# Single and paired substitutions in a nanobody against an archaeal Toprim domain-containing protein

The target is a Toprim domain-containing protein from Archaea, and the sequence shown may be only one domain of it. Toprim domains are best known as catalytic folds in topoisomerases and primases. The binder is a nanobody, a single antibody domain that contacts its target largely through three loops, CDR1 to CDR3. Both chains are numbered sequentially from their first residue.

Target sequence: MGHSNRSFPSNDRELLEAIDGWIEDVNMLDEGTVILVEGMKDTTALRTLGVVHPIVEVNKGRNMFDLVSDLRSEGCVNLVILTDWDRTGGIIASRIRKACSRLGVDYDLDRRRELSFLVGKWISCVESLPVFISHLDR

Starting nanobody sequence: QVQLQESGGGLVQPGGSLRLSCAASGSTVSTATVGWYRQAPGKQREPVAISEPGLPPTYAEPVKGRFTISRDNAQNKVYLQMNSLKPEDTAVYYCWLLDLETLKLSWGQGTQVTVSS

A model of the two together, with the target as the first chain:
């Protein structure tokens, strides 16, 4: 209820402002938030952009139920799922969501959906976001 | 069992400096994600700084350019150097550690920092 639905940005400057707003929204999430990404390059990208919440990189060999269970037992109260917005990343996101539902852990797919809406035409992952932004900010 | 103990807090005048220390046992600082959160009276905890192994640190906007997180891997400690302190920095500061092998997220008990004239 806090944000009105905005139209898609009409130029590069508006797109940059929307992306900056997304970063700020992520950083304003409450304590107990942990961000889930696919790999180290995603972590690097988010840190380059100034994201300051804990980040956990999902490993393909690690069971998503065990991952969510471990995080829940350590006080995580909200999992922000930022896997790639391609087919493989969507499967991973669905597995994490299902584990959260079974374990009663809150999750956030809104940040992923919002970001993919803004930039999904050009890139499919957070890893690519800093370079994409640099091309817009010319 | 992972244990974190903060120290180095205190009362300081605006513009002053403090160095917070966090001694870790039960986990290895050099291979963990480490950071600092703070909680001002009546507010939620907020992140201050985060450091991953092998990556440059990241800072929350209100402290960027004034605070520096660092590690002493040999002594298994994490530090927060706080310069140009402002009354708005008054808070309890918590060290935290994410063990990247076990996914155990651990918190210290906190150290009080008070900035006032």
């Amino acid at each position: 209820m806090g944000h009105s639905n905005r139209s898609f940005p009409s130029n590069d400057r508006e797109l940059l402002e929307a992306i900056d707003g997304w970063i700020e929204d992520v950083n304003m999430l409450d304590e107990g938030t942990v961000i889930l990404v696919e790999g180290m390059k995603d972590t690097t990208a988010l840190r380059t952009l100034g994201v300051v919440h804990p980040i956990v990189e999902v490993n393909k060999g690690r069971n998503m139920f065990d991952l969510v269970s471990d995080l829940r037992s350590e006080g995580c109260v909200n999992l922000v799922i930022l896997t790639d917005w391609d087919r493989t990343g969507g499967i991973i996101a669905s597995r994490i969501r299902k584990a959260c539902s079974r374990l009663g852990v809150d999750y956030d797919l809104d940040r992923r959906r919002e970001l993919s809406f803004l930039v999904g035409k050009w890139i499919s992952c957070v890893e690519s976001l800093p370079v994409f932004i640099s091309h817009l900010d010319r | 069992q992972v244990q974190l103990q903060e120290s180095g807090g205190g009362l300081v005048q605006p513009g002053g400096s403090l160095r917070l220390s966090c001694a870790a046992s039960g986990s290895t600082v050099s291979t963990a994600t480490v950071g600092w959160y703070r909680q001002a009276p009546g507010k939620q905890r907020e992140p201050v700084a985060i450091s991953e192994p092998g990556l440059p640190p990241t800072y929350a906007e209100p402290v960027k350019g004034r605070f520096t997180i660092s590690r002493d891997n040999a002594q298994n400690k994490v530090y927060l150097q706080m310069n140009s302190l402002k009354p708005e920095d008054t808070a309890v500061y918590y060290c935290w550690l994410l063990d990247l092998e076990t996914l155990k997220l651990s918190w210290g008990q906190g150290t009080q920092v008070t900035v006032s004239s």

The site on the target combines helix residues (M40, T43, T44, R47, L67, D70, L71, E74), strand residues (I55, V56) and loop residues (D30, E31, G50, V51, V52, H53, P54, R62). It therefore offers a hydrophobic surface around V52, V56, L67 and L71, bordered by charged side chains such as R47 and E74.

Every structure and every effect reported here is computed: a structure prediction model's interface score decides each call, and nothing has been measured in a laboratory. Each variant is compared with the reference, the best design so far.

## 1. K to N at position 104

This variant replaces K104, in the binder's CDR3, with asparagine. Its predicted binding is judged worse than that of the reference, which stays unchanged. In the reference, K104 lies against the target's E74 and forms a salt bridge with it. The model does not place the variant reliably, so its new contacts cannot be read. A likely reason is charge: asparagine is neutral and cannot form a salt bridge with the acidic E74.

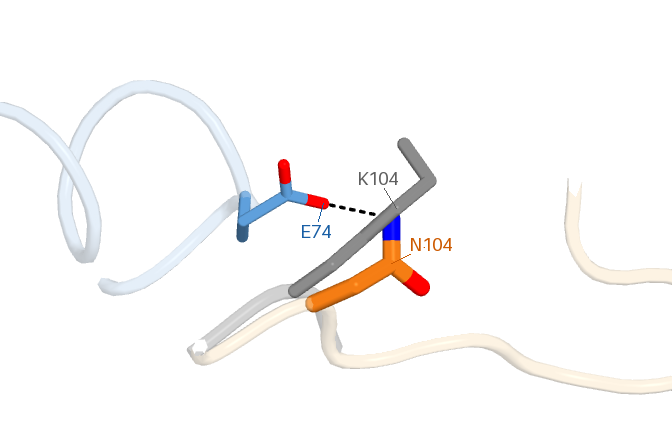
Close-up of K to N at position 104, with the old side chain in gray, the new one in orange and target residue E74 in blue. Here and below, any dashes link polar atoms that lie close in one sampled model; the description keeps to bonds found in a majority of the models.

## 2. L to I at position 55

Here L55, in the binder's CDR2, becomes isoleucine. Predicted binding strength seems much higher than for the reference, and the variant becomes the new reference. L55 has only marginal contact with the target's M40, T43 and T44, whereas I55 sits firmly against T44 and R47. Elsewhere, the binder's L103 loses its contact with the target's L67. The two side chains are equally hydrophobic and similar in size, so the gain probably comes from isoleucine's different shape, which seems to suit this surface better.

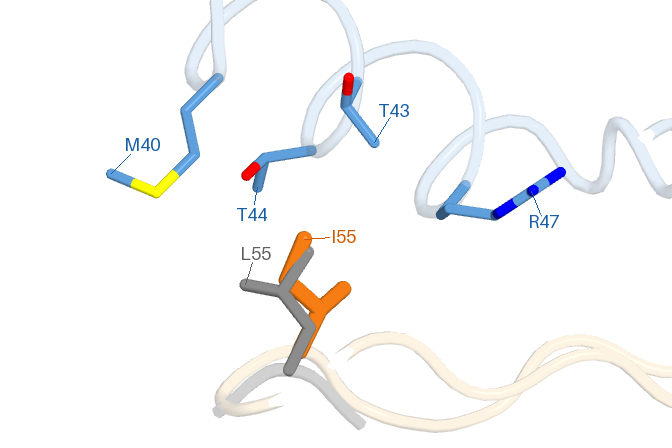
Close-up of L to I at position 55, with target residues M40, T43, T44 and R47.

## 3. E to D at position 52

The substitution shortens an acidic side chain in the binder's CDR2. When introduced into the reference, E to D at position 52 is predicted to improve binding to the target, and the variant is carried forward. E52 touches the target's T43 and R47 and forms a salt bridge with R47. D52 keeps the salt bridge but gives up the broader contact, while the binder's L103 regains the target's L67. Aspartate has the same charge in a smaller side chain, which may fit this spot better.

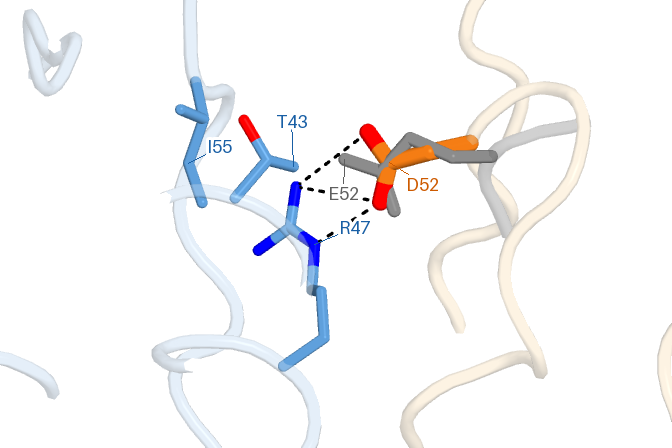
Close-up of E to D at position 52, with target residues T43, R47 and I55.

## 4. L to E at position 100

This variant places a glutamate at position 100 in the binder's CDR3. It is judged a much poorer binder than the reference by prediction, and the reference stands. L100 makes only slight contact with the target's I55, and the variant has no reliably modelled position. The plausible problem is polarity: a negative charge replaces a hydrophobic side chain beside a hydrophobic target residue.

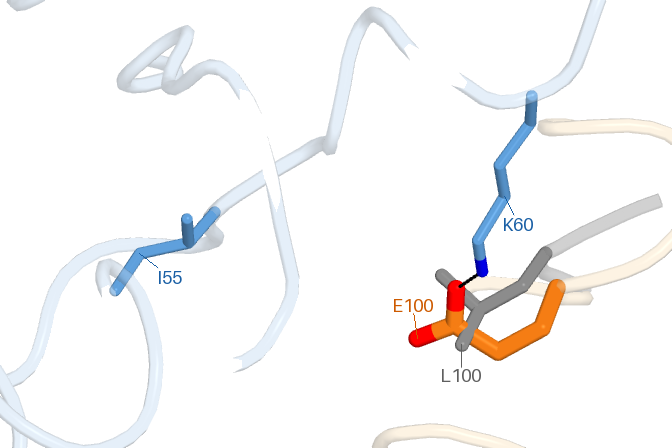
Close-up of L to E at position 100, with target residues I55 and K60.

## 5. A to S at position 32 and D to N at position 99

Two substitutions arrive together, one in the binder's CDR1 and one in its CDR3. Predicted binding strength seems higher than for the reference, and the pair is carried forward. None of the four side chains involved, old or new, has a steady contact with the target, so the contacts do not explain the gain. Nor can it be assigned to either substitution, since they are not tested separately.

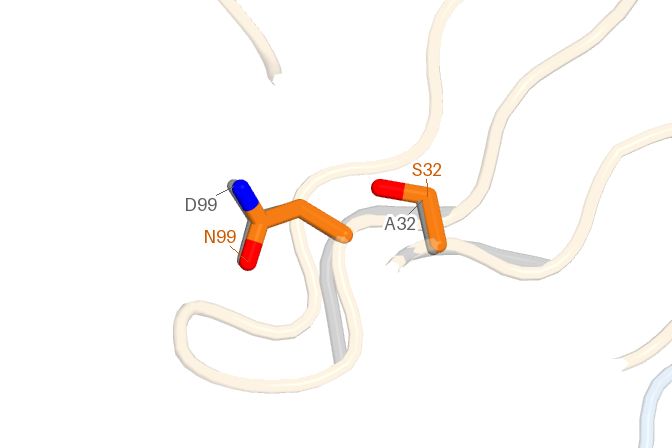
Close-up of A to S at position 32 and D to N at position 99, with no target residue close enough to be drawn.

## 6. K to R at position 104

Position 104 is revisited, this time with a substitution that keeps the positive charge. When introduced into the reference, K to R is predicted to impair binding to the target, so K104 is retained. R104 still lies against the target's E74 and still forms the salt bridge. Two contacts even appear elsewhere, from the binder's I50 to the target's H53 and from D52 to R47. The listed contacts therefore do not explain the loss; they show only that positive charge is not sufficient here.

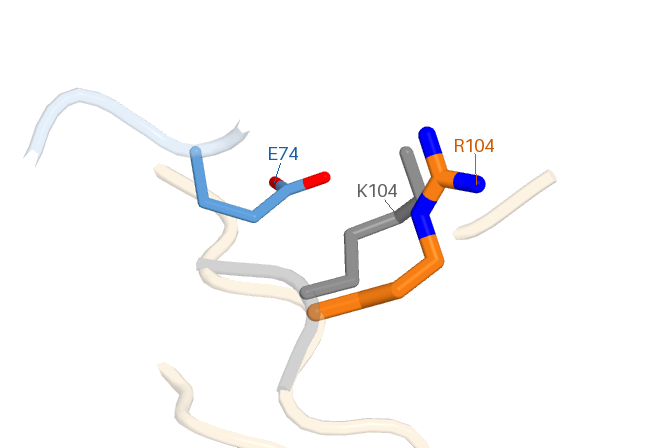
Close-up of K to R at position 104, with target residue E74.

## 7. D to Q at position 52 and L to W at position 103

This variant changes the binder's CDR2 and CDR3 at once. Its predicted binding is judged far worse, and the reference is kept. In the reference, D52 forms a salt bridge with the target's R47, while L103 is nestled among V56, R62, D70 and L71. The variant's pose is too uncertain to show what replaces these contacts. Glutamine lacks the charge needed for the salt bridge, and tryptophan is much bulkier than leucine; either could contribute, but the pair does not separate them.

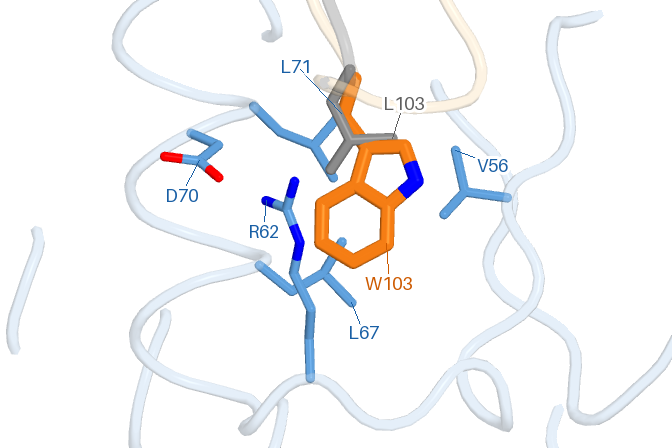
Close-up of L to W at position 103, with target residues V56, R62, L67, D70 and L71.

## 8. L to G at position 103

Here the leucine at position 103 in the binder's CDR3 is replaced alone, by glycine. Predicted binding strength seems far lower than for the reference, which does not change. L103 contacts the target's V56, R62, D70 and L71, and the variant is not modelled with confidence. Because glycine has no side chain beyond a hydrogen, the likely cause is the loss of the hydrophobic bulk that fills this part of the interface.

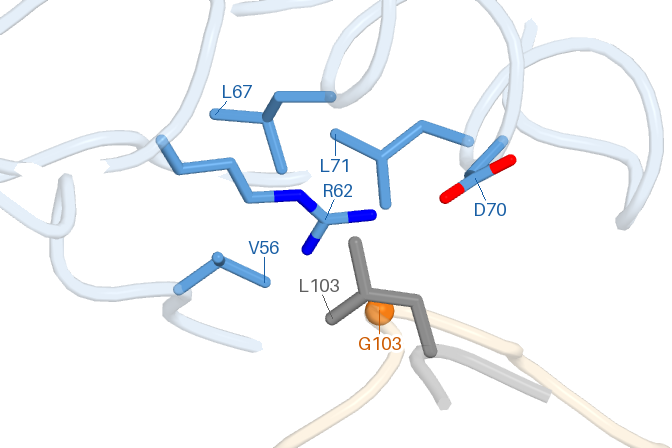
Close-up of L to G at position 103, with target residues V56, R62, L67, D70 and L71.

## 9. L to R at position 98 and L to N at position 103

Both substitutions put polar side chains where the binder's CDR3 has leucines. When introduced together into the reference, they are predicted to impair binding severely, and neither is kept. L98 only grazes the target's P54 and V56, while L103 has the wider contact with V56, R62, D70 and L71. No dependable pose is available for the variant. Loss of hydrophobic character probably matters, though the share due to each position is unknown.

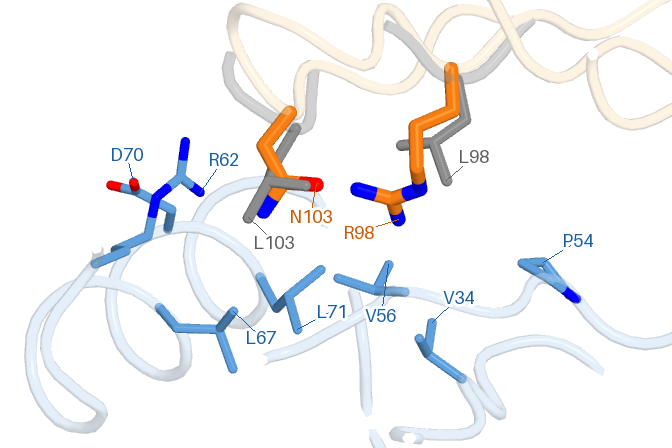
Close-up of L to N at position 103 and L to R at position 98, laid onto the earlier design's pose, with target residues V34, P54, V56, R62, L67, D70 and L71.

## 10. L to I at position 105

This variant exchanges one hydrophobic residue for another near the end of the binder's CDR3. It is judged a better binder than the reference by prediction and becomes the new reference. The backbone at position 105 hydrogen-bonds to the target's E74 both before and after. I105 also rests against E74, which L105 does not. Elsewhere, the binder's D52 gains contact with T43, and T58 with R47. The changed side-chain shape may allow the closer fit.

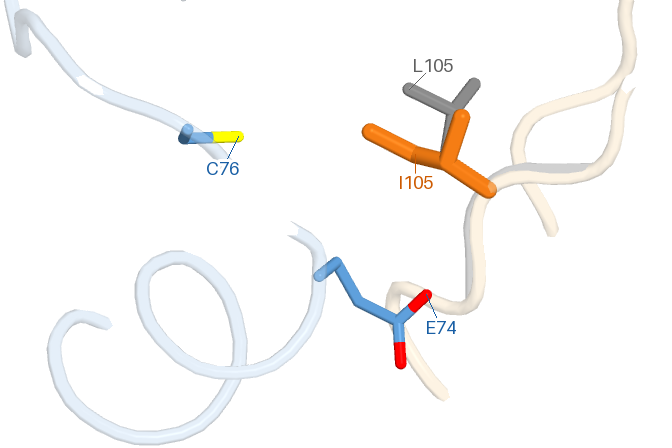
Close-up of L to I at position 105, with target residues E74 and C76.

## 11. I to W at position 50 and L to I at position 98

The first substitution lies in the binder's CDR2, the second in its CDR3. Predicted binding strength seems far lower than for the reference, which is retained. Yet W50 keeps I50's contacts with the target's R47 and V52, adds H53, and makes a side-chain hydrogen bond to the backbone of V52. Position 98 remains peripheral: L98 brushes P54, I55 and V56, and I98 brushes V56 and L71. D52 swaps its contact with T43 for one with R47. These contacts do not account for so large a loss, and the two substitutions cannot be separated.

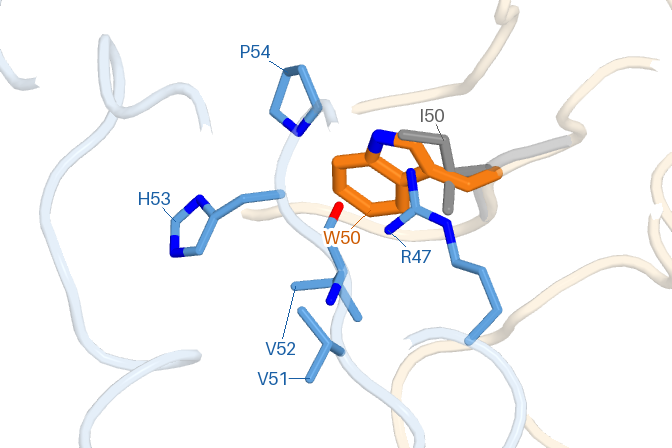
Close-up of I to W at position 50, with target residues R47, V51, V52, H53 and P54.

## 12. D to L at position 52 and Y to D at position 59

In this CDR2 pair, one substitution removes an acid and the other introduces one. When introduced into the reference, the pair is predicted to impair binding greatly, so both original residues stay. D52 touches the target's T43 and forms a salt bridge with R47; Y59 has only a slight contact with V52. The variant's pose is not confidently predicted. Leucine cannot form the salt bridge, which may explain part of the loss, but the effect of D59 is not isolated.

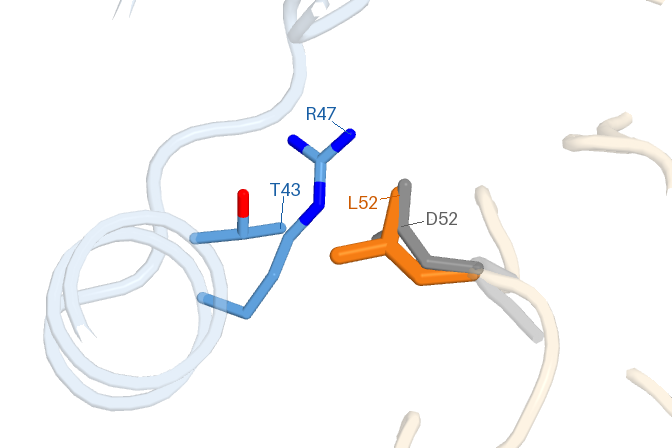
Close-up of D to L at position 52, laid onto the earlier design's pose, with target residues T43 and R47.

## 13. L to F at position 103

Position 103 now receives an aromatic side chain, with no other change. The variant's predicted binding is judged far worse, and L103 remains in the reference. F103 touches the same target residues as L103: V56, R62, L67, D70 and L71. The differences lie next door, where the binder's K104 loses its salt bridge with E74 and I105 loses its side-chain contact with the same residue. The larger aromatic ring may fit only at the expense of these neighbors.

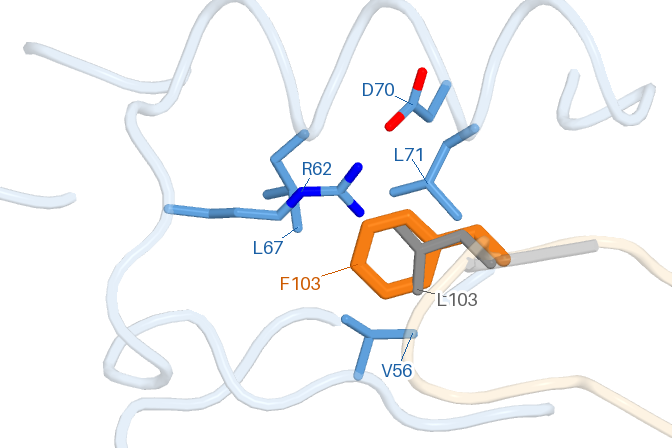
Close-up of L to F at position 103, with target residues V56, R62, L67, D70 and L71.

## 14. P to F at position 56 and I to Y at position 105

This variant adds an aromatic residue to both CDR2 and CDR3 of the binder. Predicted binding strength seems far lower than for the reference, which is unchanged. P56 has a slight contact with the target's R47 that F56 lacks. Y105 keeps the backbone hydrogen bond to E74, but its side chain moves from E74 to P54. The binder's D52 and T58 also lose contacts, with T43 and R47 respectively. The added bulk may disturb the fit, though neither substitution can be singled out.

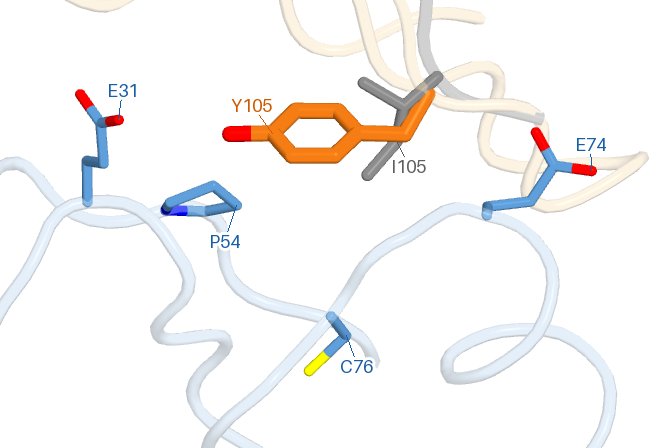
Close-up of I to Y at position 105, with target residues E31, P54, E74 and C76.

## 15. I to Q at position 50

Here the isoleucine at position 50 in the binder's CDR2 is replaced alone, by a polar residue. When introduced into the reference, the substitution is predicted to impair binding severely, and I50 is kept. I50 lies against the target's R47 and V52, while the variant cannot be placed with confidence. Polarity is the likely reason: glutamine's amide is a poor substitute for a hydrophobic side chain beside V52.

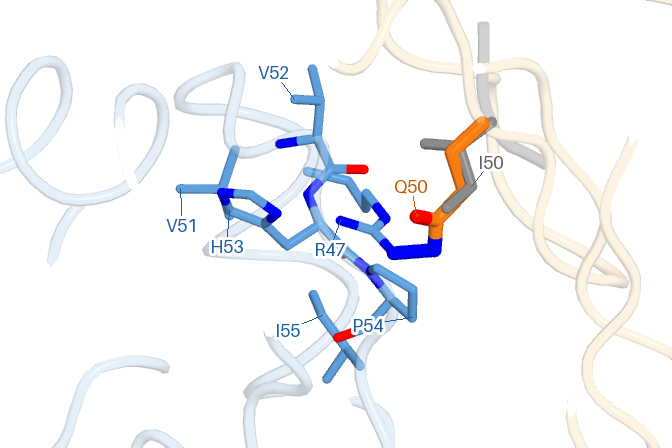
Close-up of I to Q at position 50, with target residues R47, V51, V52, H53, P54 and I55.

## The best design

The overall best is the reference reached with I105. It differs from the starting nanobody by S32, D52, I55, N99 and I105, and is predicted to bind far better.

Final nanobody sequence: QVQLQESGGGLVQPGGSLRLSCAASGSTVSTSTVGWYRQAPGKQREPVAISDPGIPPTYAEPVKGRFTISRDNAQNKVYLQMNSLKPEDTAVYYCWLLNLETLKISWGQGTQVTVSS

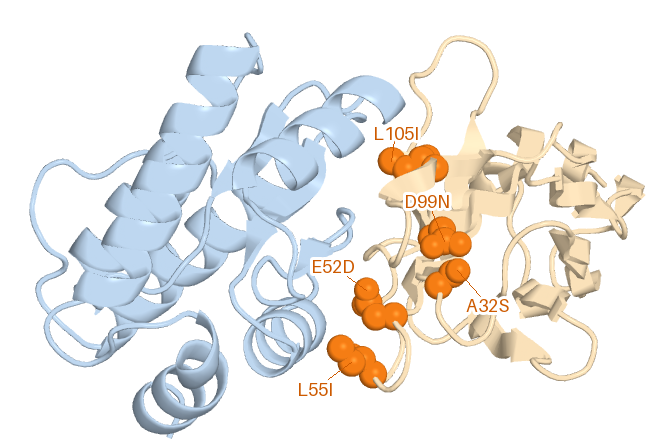
The whole final complex, with the target in pale blue, the binder in pale orange and the side chains that differ from the start as orange spheres.

## What this target wants from a binder

The predictions favor a hydrophobic center flanked by matched charges. At the center, the binder's L103 meets the target's V56, R62, L67, D70 and L71. Glycine and phenylalanine each fail there alone, and tryptophan and asparagine fail in pairs, so leucine is the residue to keep. L100 should also stay hydrophobic, since glutamate is strongly disfavored.

In CDR2, isoleucine suits position 50, where glutamine alone is strongly disfavored and tryptophan fails only in company. Isoleucine is also preferred to leucine at position 55, against M40, T43, T44 and R47. Position 52 calls for an acid to pair with the target's R47, with aspartate preferred to glutamate; the neutral replacements fail, but only alongside other changes.

Near the target's E74, lysine at position 104 outperforms both asparagine and arginine, so a positive charge alone is not enough. Isoleucine is favored over leucine at position 105, while tyrosine there remains unresolved because it was paired.

What to avoid, then, is lost hydrophobic character at positions 50, 100 and 103, extra bulk at 103, and any change to K104 made on charge alone. The benefit of S32 and N99 is supported only as a pair, and its cause is unknown.